Biochemist: The target is a bacterial DUF3253 domain-containing protein: MSDADSKITIESATSPGHTQRVDRAKYMAMRKALIAVLLTAPPGITVAEAKAALLPALPDDLFPGGDKAGWWLKAVQLDLEAKGTIGRGPDRPVRLFRVSDQR

The starting nanobody, numbered sequentially like the target: EVQLVESGGGLVQPGGSLRLSCTASGMKGDFLEMGWYRQAPGNQRELAATISGGGNTAYADSVKGRFTISRDKNTVYLQMNSLKPEDTAVYYCHLEGEDEYLDFVSYWGQGTQVTVSS

Folding the sequences together gives this model.
């Protein structure tokens, strides 16, 4: 484990109770990119549409040529779903939406 | 604190056009989502149009093809064409941002009246 705390603990909506430690910089960059393309209006957009829309916004130094963007998108998606930050609709293919602050 | 300044409402005849604008001030970063909800008397507030910080848009079915949302920095515009009496409502600017703890926070404008009548 790095003393610099360069990792972040993530959960998974499909594996309750399971956690893992992943690179903080890559996680946060993918999180920012994903959240920026999601809307709160159902039914949301598909995971494929979200990936296509966010790829141009990924920092190339963290994701050279989009390397491993699919893995990171899934990891971030499942973590945010476990935390209730984003949701999914009931249809196939899966559609994602951002959970609004409903004050 | 974020402040939303709305303008552009008014009275128009059916078939007319209006352009709403909403400028956000006090933002510490980019917005996550910004748009308009509308509320007619006796009805619940409903989404009319919205745009994400990354540029994705969504529209209520009742306004598709007639309304266009767009963005210039911290200002969003709603171009409302081919207006119908059913579009009569108070239009509220809505912004969702992220605070320093990464929690989503909603802000609402005071609302602007749009009246479509002969």
């Amino acid at each position: 484990m790095s003393d610099a705390d360069s990792k972040i603990t993530i959960e998974s909506a499909t594996s309750p109770g399971h956690t893992q430690r992943v690179d903080r910089a890559k996680y946060m960059a993918m999180r920012k990119a994903l959240i920026a393309v999601l809307l709160t209006a159902p039914p949301g957009i598909t995971v494929a549409e979200a990936k296509a829309a966010l790829l141009p916004a990924l920092p190339d130094d963290l994701f050279p040529g989009g390397d491993k963007a699919g893995w990171w998108l899934k990891a971030v998606q499942l973590d945010l779903e476990a935390k209730g930050t984003i949701g999914r609709g009931p249809d196939r293919p899966v559609r994602l939406f951002r959970v609004s602050d409903q004050r | 604190e974020v402040q939303l300044v709305e303008s552009g409402g008014g009275l128009v005849q059916p078939g007319g056009s209006l352009r709403l604008s909403c400028t956000a001030s006090g933002m510490k970063g980019d917005f996550l989502e910004m748009g308009w909800y509308r509320q007619a008397p006796g009805n619940q507030r409903e989404l009319a149009a919205t745009i994400s910080g990354g540029g994705n848009t969504a529209y209520a079915d009742s306004v598709k093809g007639r309304f266009t949302i767009s963005r210039d920095k911290n200002t969003v515009y709603l171009q409302m064409n081919s207006l119908k009496p059913e579009d009569t409502a108070v239009y509220y600017c809505h912004l969702e941002g992220e605070d320093e703890y990464l929690d989503f926070v909603s802000y609402w404008g005071q609302g602007t009246q749009v009246t479509v009548s002969s």

The structures are computed rather than measured, so every effect on binding is a prediction.

In the binder, CDR1 Leu32 packs against target Ile35 and Arg98, and CDR3 Glu98 forms a salt bridge with target Arg31. Should I expect Leu32Thr + Glu98Thr to change predicted binding?

Structural biologist: Yes, much for the worse. No reliable pose emerges. Threonine offers less hydrophobic surface and no charge, so either replacement could be responsible.

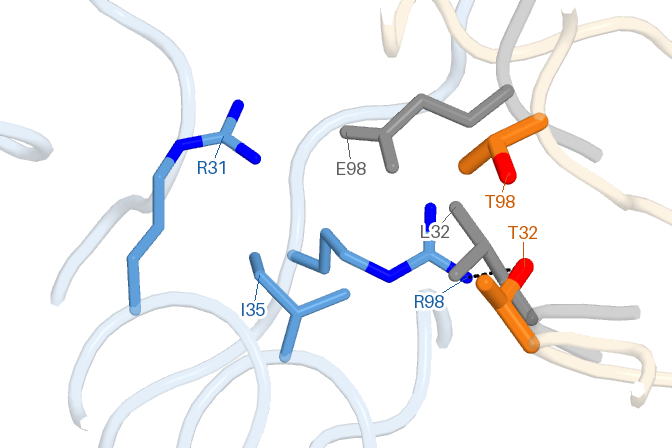
Leu32Thr + Glu98Thr near target Arg31, Ile35 and Arg98, with old side chains gray, new ones orange and target residues blue. Each close-up shows one of several predicted models, with close polar atoms joined by dashes; the text follows the consensus of the predictions, so the two can differ.

Biochemist: Binder Ser52, in CDR2, hydrogen-bonds to the target's Ala36 backbone and touches its Leu39. What's the verdict on Ser52Trp?

Structural biologist: Unfavorable: far weaker predicted binding, with no dependable pose. Tryptophan probably cannot fit so close to the target's backbone, and it lacks serine's hydroxyl.

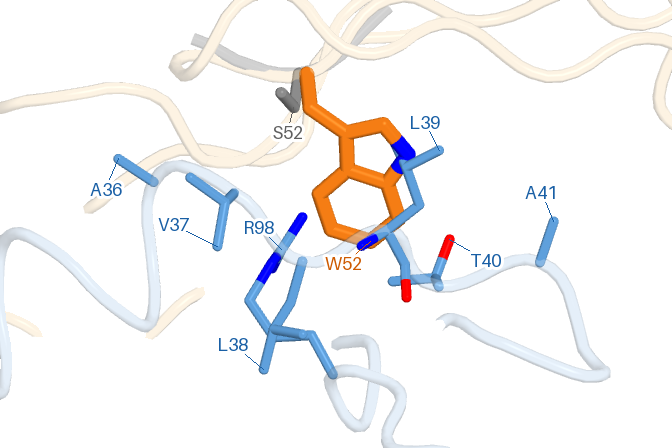
Ser52Trp overlaid on the template's pose, near target Ala36 and Leu39.

Biochemist: Binder Phe104, in CDR3, rests against target Ile35, Thr85 and Arg98. Does Ser52Trp + Phe104Tyr leave predicted affinity intact?

Structural biologist: No, it drops sharply, and placement is again uncertain. Ser52Trp does that alone, so we learn little about tyrosine.

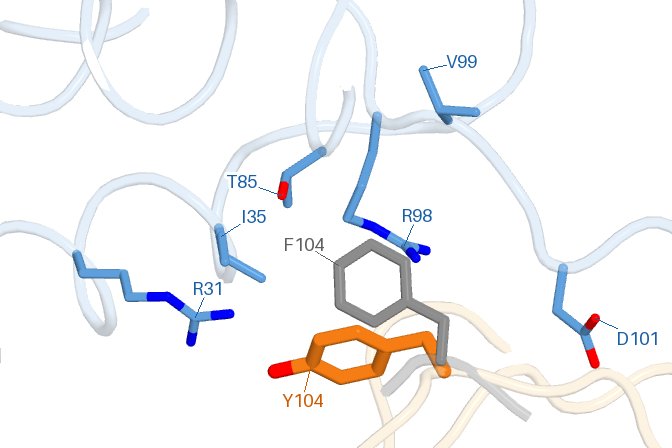
Phe104Tyr overlaid on the template's pose, near target Ile35, Thr85 and Arg98.

Biochemist: Binder Gly54 shares a backbone hydrogen bond with target Ala36, and binder Ser106 hydrogen-bonds to target Asp101. Tell me whether Gly54Thr + Ser106Asp improves modelled affinity.

Structural biologist: No, it falls steeply, without a trustworthy pose. Branched threonine may strain CDR2, or the new aspartate may repel Asp101.

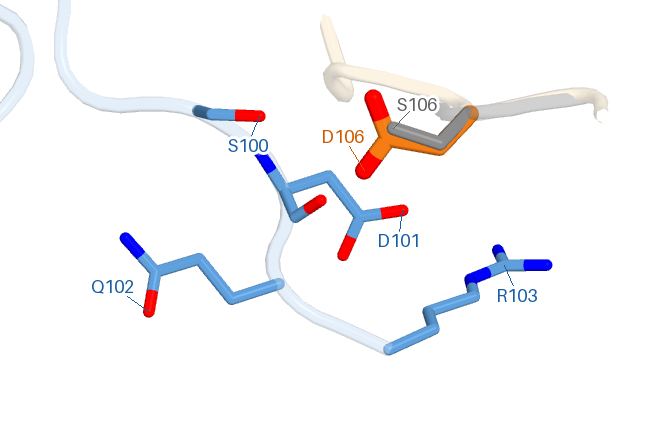
Ser106Asp overlaid on the template's pose, near target Ser100, Asp101 and Gln102.

Biochemist: Binder Gly53 only grazes target Ala36, beside Gly54's backbone bond. What would you anticipate from Gly53Gln + Gly54Ala?

Structural biologist: An improvement in predicted binding, making this the template. Gln53 packs against Ala36, while Ala54 keeps the bond and meets target Val37. That added surface probably outweighs binder Glu96 losing its bond to target Asp101, though neither replacement earns individual credit.

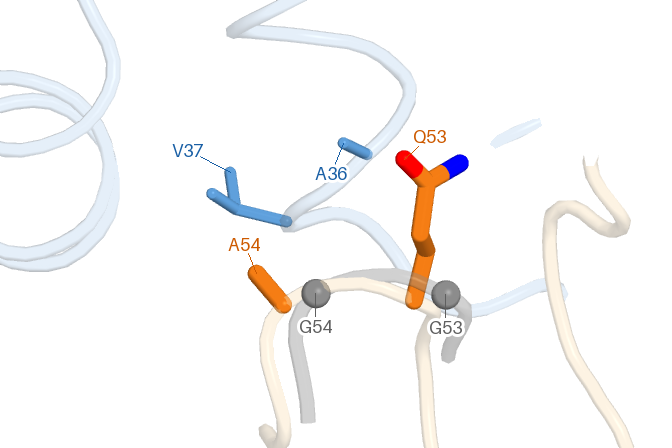
Gly53Gln + Gly54Ala beside target Ala36 and Val37.

Biochemist: Binder Asn56, in CDR2, hydrogen-bonds to the target's Val37 backbone. Would Asn56Ile compromise the modelled hold?

Structural biologist: Unlikely; it is predicted to tighten greatly, and this becomes the template. Ile56 nestles against target Val37, Leu39 and Ala53, although binder Glu96 stops packing against target Ser100. Covering that hydrophobic patch is apparently worth more than the hydrogen bond.

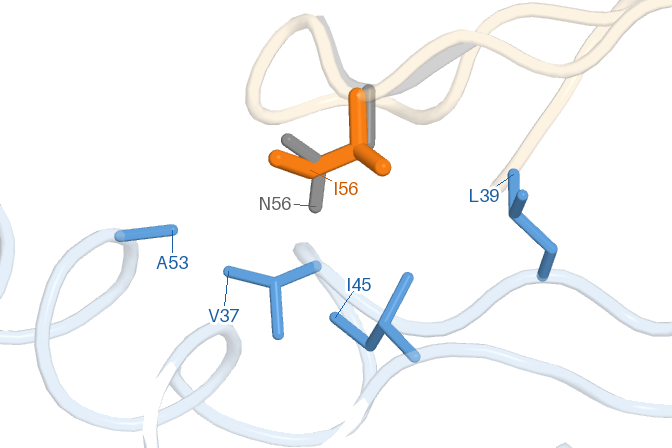
Asn56Ile among target Val37, Leu39, Ile45 and Ala53.

Biochemist: Binder Gln53 now has both packing and a backbone bond with target Ala36, while binder Ser106 only brushes target Ser100 and Gln102. Should I expect Gln53Ser + Ser106Glu to change predicted binding?

Structural biologist: Yes, greatly for the worse. Glu106 reaches Gln102, but Ser53 hardly meets Ala36, and binder Ser52 loses a bond to the target's Val37 backbone. A looser CDR2 could explain it, as could added charge near target Asp101.

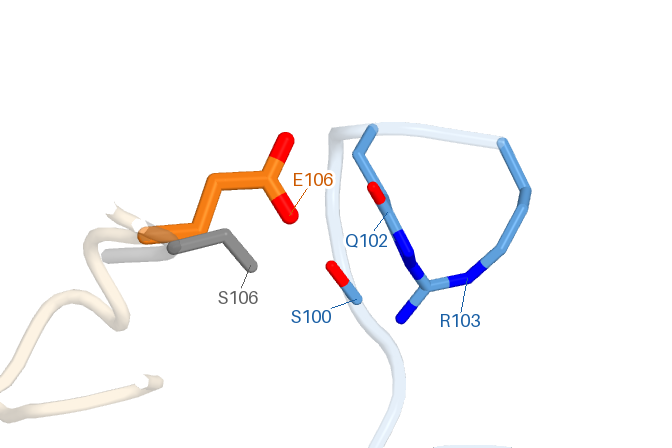
Ser106Glu near target Ser100, Gln102 and Arg103.

Biochemist: Binder Leu32 lies against target Ile35 and Arg98; binder Leu102, in CDR3, packs against and backbone-bonds to target Arg31. What's the verdict on Leu32Arg + Leu102Phe?

Structural biologist: Unfavorable: much weaker computed binding. Neither new residue keeps a stable contact. Binder Phe31 takes over Leu32's partners, but binder Glu98 loses its salt bridge and CDR2 loses contacts. Arginine may be unwelcome beside the target's positive Arg98.

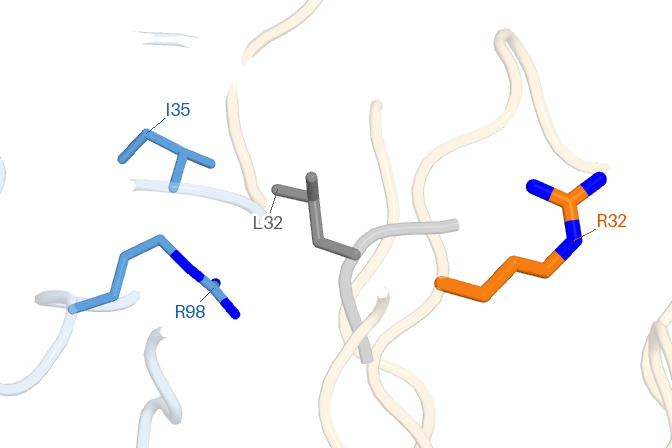
Leu32Arg near target Ile35 and Arg98.

Biochemist: Binder Leu32 and Phe104 both touch target Ile35 and Arg98. Does Leu32Tyr + Phe104Pro leave predicted affinity intact?

Structural biologist: No, it drops. Tyr32 keeps Ile35 and gains target Ala36 but leaves Arg98, while Pro104 merely skims target Val99. Losing both sets of packing against Arg98 plausibly contributes.

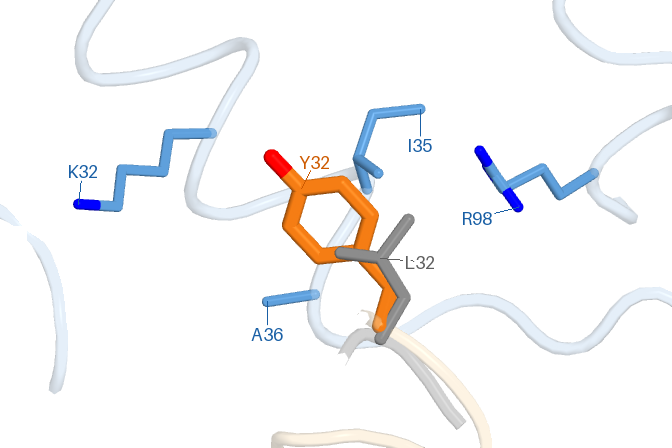
Leu32Tyr near target Ile35, Ala36 and Arg98.

Biochemist: Binder Ala58, in CDR2, scarcely reaches target Leu39. With Leu32 still against Ile35 and Arg98, does Leu32Arg + Ala58Phe improve modelled affinity?

Structural biologist: No, it falls. Phe58 finds target Ala41, but Arg32 retains only Ile35. Binder Glu33 loses its salt bridge to target Arg98, and binder Glu96 its bond to target Ser100, suggesting a disturbed polar network.

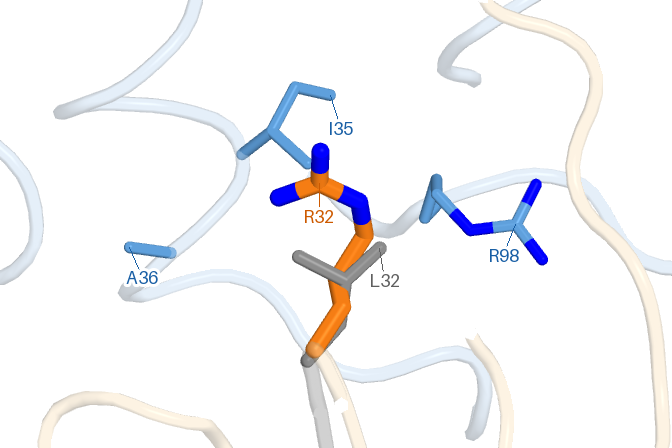
Leu32Arg beside target Ile35, Ala36 and Arg98.

Biochemist: In the template, Ser52 bonds to the backbone of target Ala36 and Val37, and Leu102 contacts target Arg31. What would you anticipate from Ser52Asp + Leu102Glu?

Structural biologist: A steep predicted decline, with no convincing pose. Aspartate normally cannot donate hydrogen bonds to backbone carbonyls as serine can, a possible cause, though Glu102 may contribute.

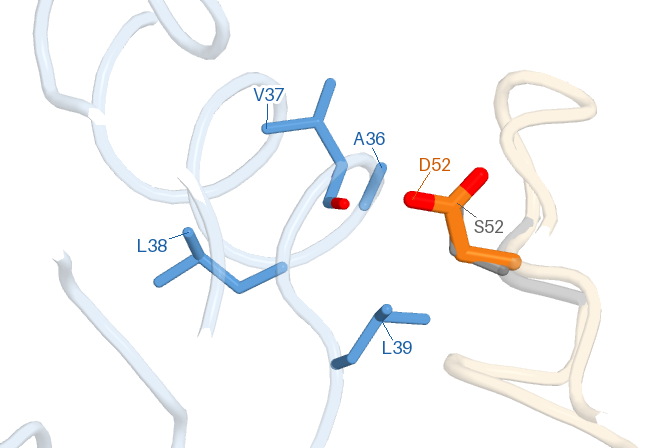
Ser52Asp overlaid on the template's pose, near target Ala36 and Val37.

Biochemist: Binder Ile56 covers target Val37, Leu39 and Ala53, and Leu32 has its usual partners. Would Leu32Tyr + Ile56Val compromise the modelled hold?

Structural biologist: Yes, probably severely. Val56 touches target Leu39 and Ile45 but loses Val37 and Ala53, and Tyr32 again trades Arg98 for Ala36. Valine may be too short for the patch, though tyrosine could share the blame.

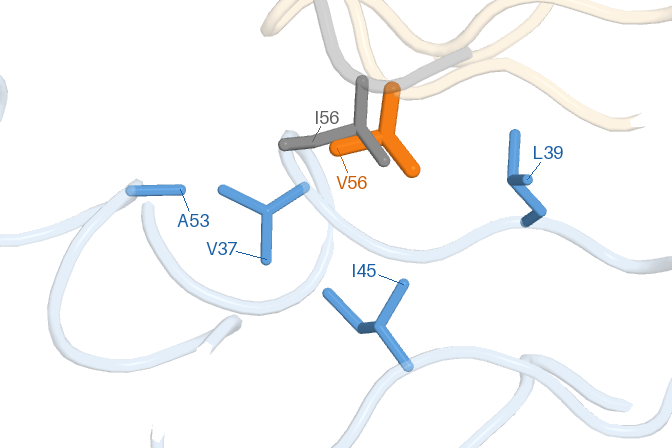
Ile56Val among target Val37, Leu39, Ile45 and Ala53.

Biochemist: Binder Glu33, in CDR1, packs against target Leu39 and Thr40, bonds to Thr40's backbone and pairs with target Arg98. Leu102 sits against target Arg31. Should I expect Glu33Asp + Leu102Met to change predicted binding?

Structural biologist: Yes, for the worse. Asp33 keeps the polar contacts but stops packing against Thr40, and Met102 moves to target Met28. Binder Glu96 loses its salt bridge and Ile56 loses Leu39, so the shorter acid may shift its neighbors.

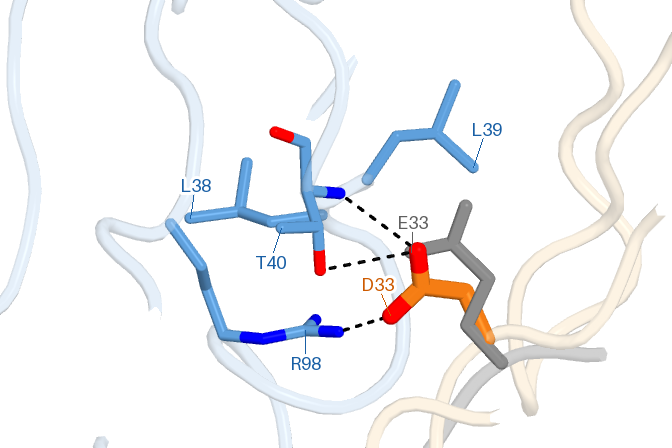
Glu33Asp near target Leu39, Thr40 and Arg98.

Biochemist: What's the verdict on Leu32Gln + Phe104Leu, replacing both binder residues that pack against target Ile35 and Arg98?

Structural biologist: Unfavorable: far weaker predicted binding, and no settled pose. Adding polarity while removing an aromatic ring probably undermines this hydrophobic cluster.

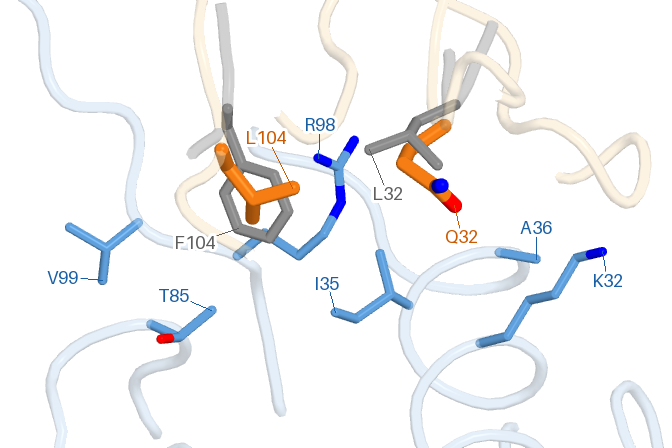
Leu32Gln + Phe104Leu near target Ile35, Thr85 and Arg98.

Biochemist: Binder Ser52 and Gln53 both hydrogen-bond to target Ala36. Does Ser52Gly + Gln53Phe leave predicted affinity intact?

Structural biologist: No, it drops. Gly52 only brushes target Leu39, and Phe53 hardly reaches Ala36. Binder Ala54 loses its backbone bond too, and Ile56 leaves target Ala53. The serine hydroxyl may help seat the whole loop.

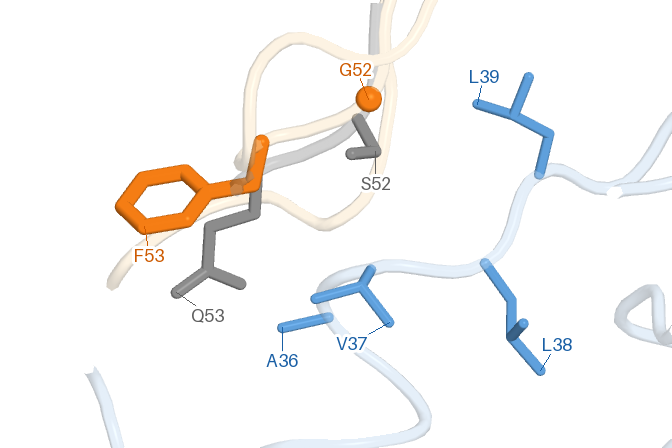
Ser52Gly + Gln53Phe near target Ala36, Val37 and Leu39.

Biochemist: Returning to the binder pair against target Ile35 and Arg98, does Leu32Gln + Phe104Tyr improve modelled affinity?

Structural biologist: No, it falls sharply, with no credible pose. Keeping a ring at 104 is insufficient here; glutamine or tyrosine's hydroxyl may be too polar.

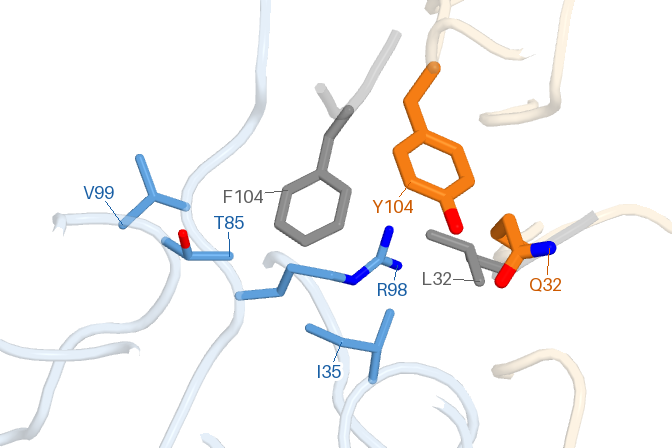
Leu32Gln + Phe104Tyr near target Ile35, Thr85 and Arg98.

Biochemist: In CDR3, binder His94 just grazes target Thr40, while Glu96 pairs with target Arg98 and hydrogen-bonds to target Ser100. What would you anticipate from His94Arg + Glu96Asp?

Structural biologist: An improvement in predicted binding, so it becomes the template. Arg94 packs against and hydrogen-bonds to Thr40, and Asp96 preserves both interactions. Binder Glu33 gains a bond to Thr40, and Phe104 reaches Ser100. Arginine's reach may help, but the two effects cannot be separated.

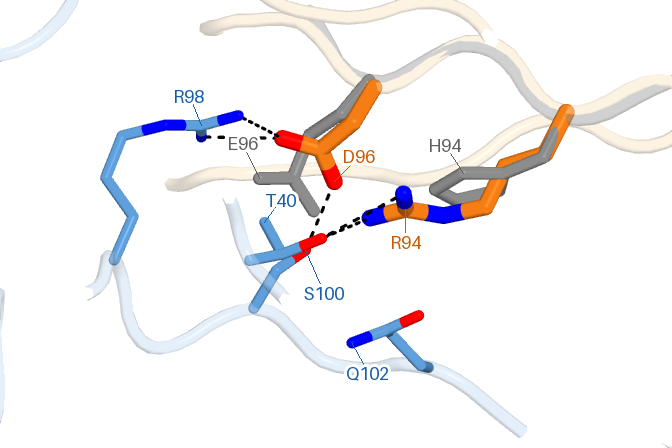
His94Arg + Glu96Asp near target Thr40, Arg98 and Ser100.

Biochemist: Which design is best overall?

Structural biologist: That one, carrying Gly53Gln + Gly54Ala + Asn56Ile + His94Arg + Glu96Asp. Its interface is confidently modelled, and its predicted binding far exceeds the starting design's.

Its sequence: EVQLVESGGGLVQPGGSLRLSCTASGMKGDFLEMGWYRQAPGNQRELAATISQAGITAYADSVKGRFTISRDKNTVYLQMNSLKPEDTAVYYCRLDGEDEYLDFVSYWGQGTQVTVSS

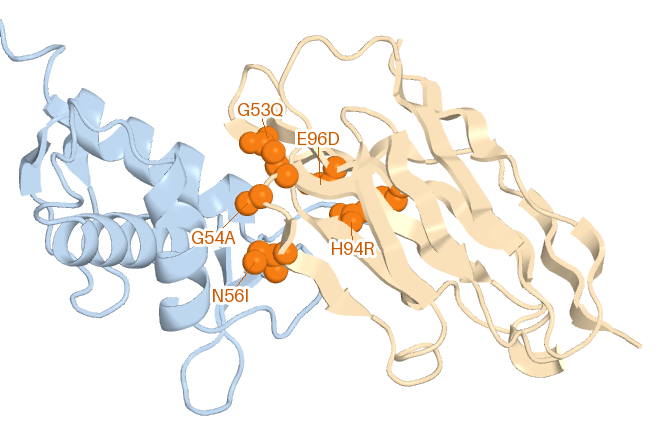
The final complex, target pale blue and binder pale orange, with side chains that differ from the start as orange spheres.

Biochemist: What does this target want from a binder?

Structural biologist: The predictions favor hydrophobic packing in two places: binder Ile56 on target Val37, Leu39, Ile45 and Ala53, and binder Leu32 and Phe104 on target Ile35 and Arg98. They favor a small hydrogen-bond donor at binder position 52, with Gln53 and Ala54 following the target's backbone at Ala36.

Among charged residues, they favor binder Glu33 and Asp96 pairing with target Arg98, binder Arg94 reaching target Thr40, and binder Glu98 pairing with target Arg31, where binder Leu102 also packs.

They argue most directly against bulk at binder position 52. Variants replacing Leu32, Leu102 or Phe104, shortening Glu33 or Ile56, or putting an acid at 106 also fare worse, but each includes another replacement, so those cautions are less certain.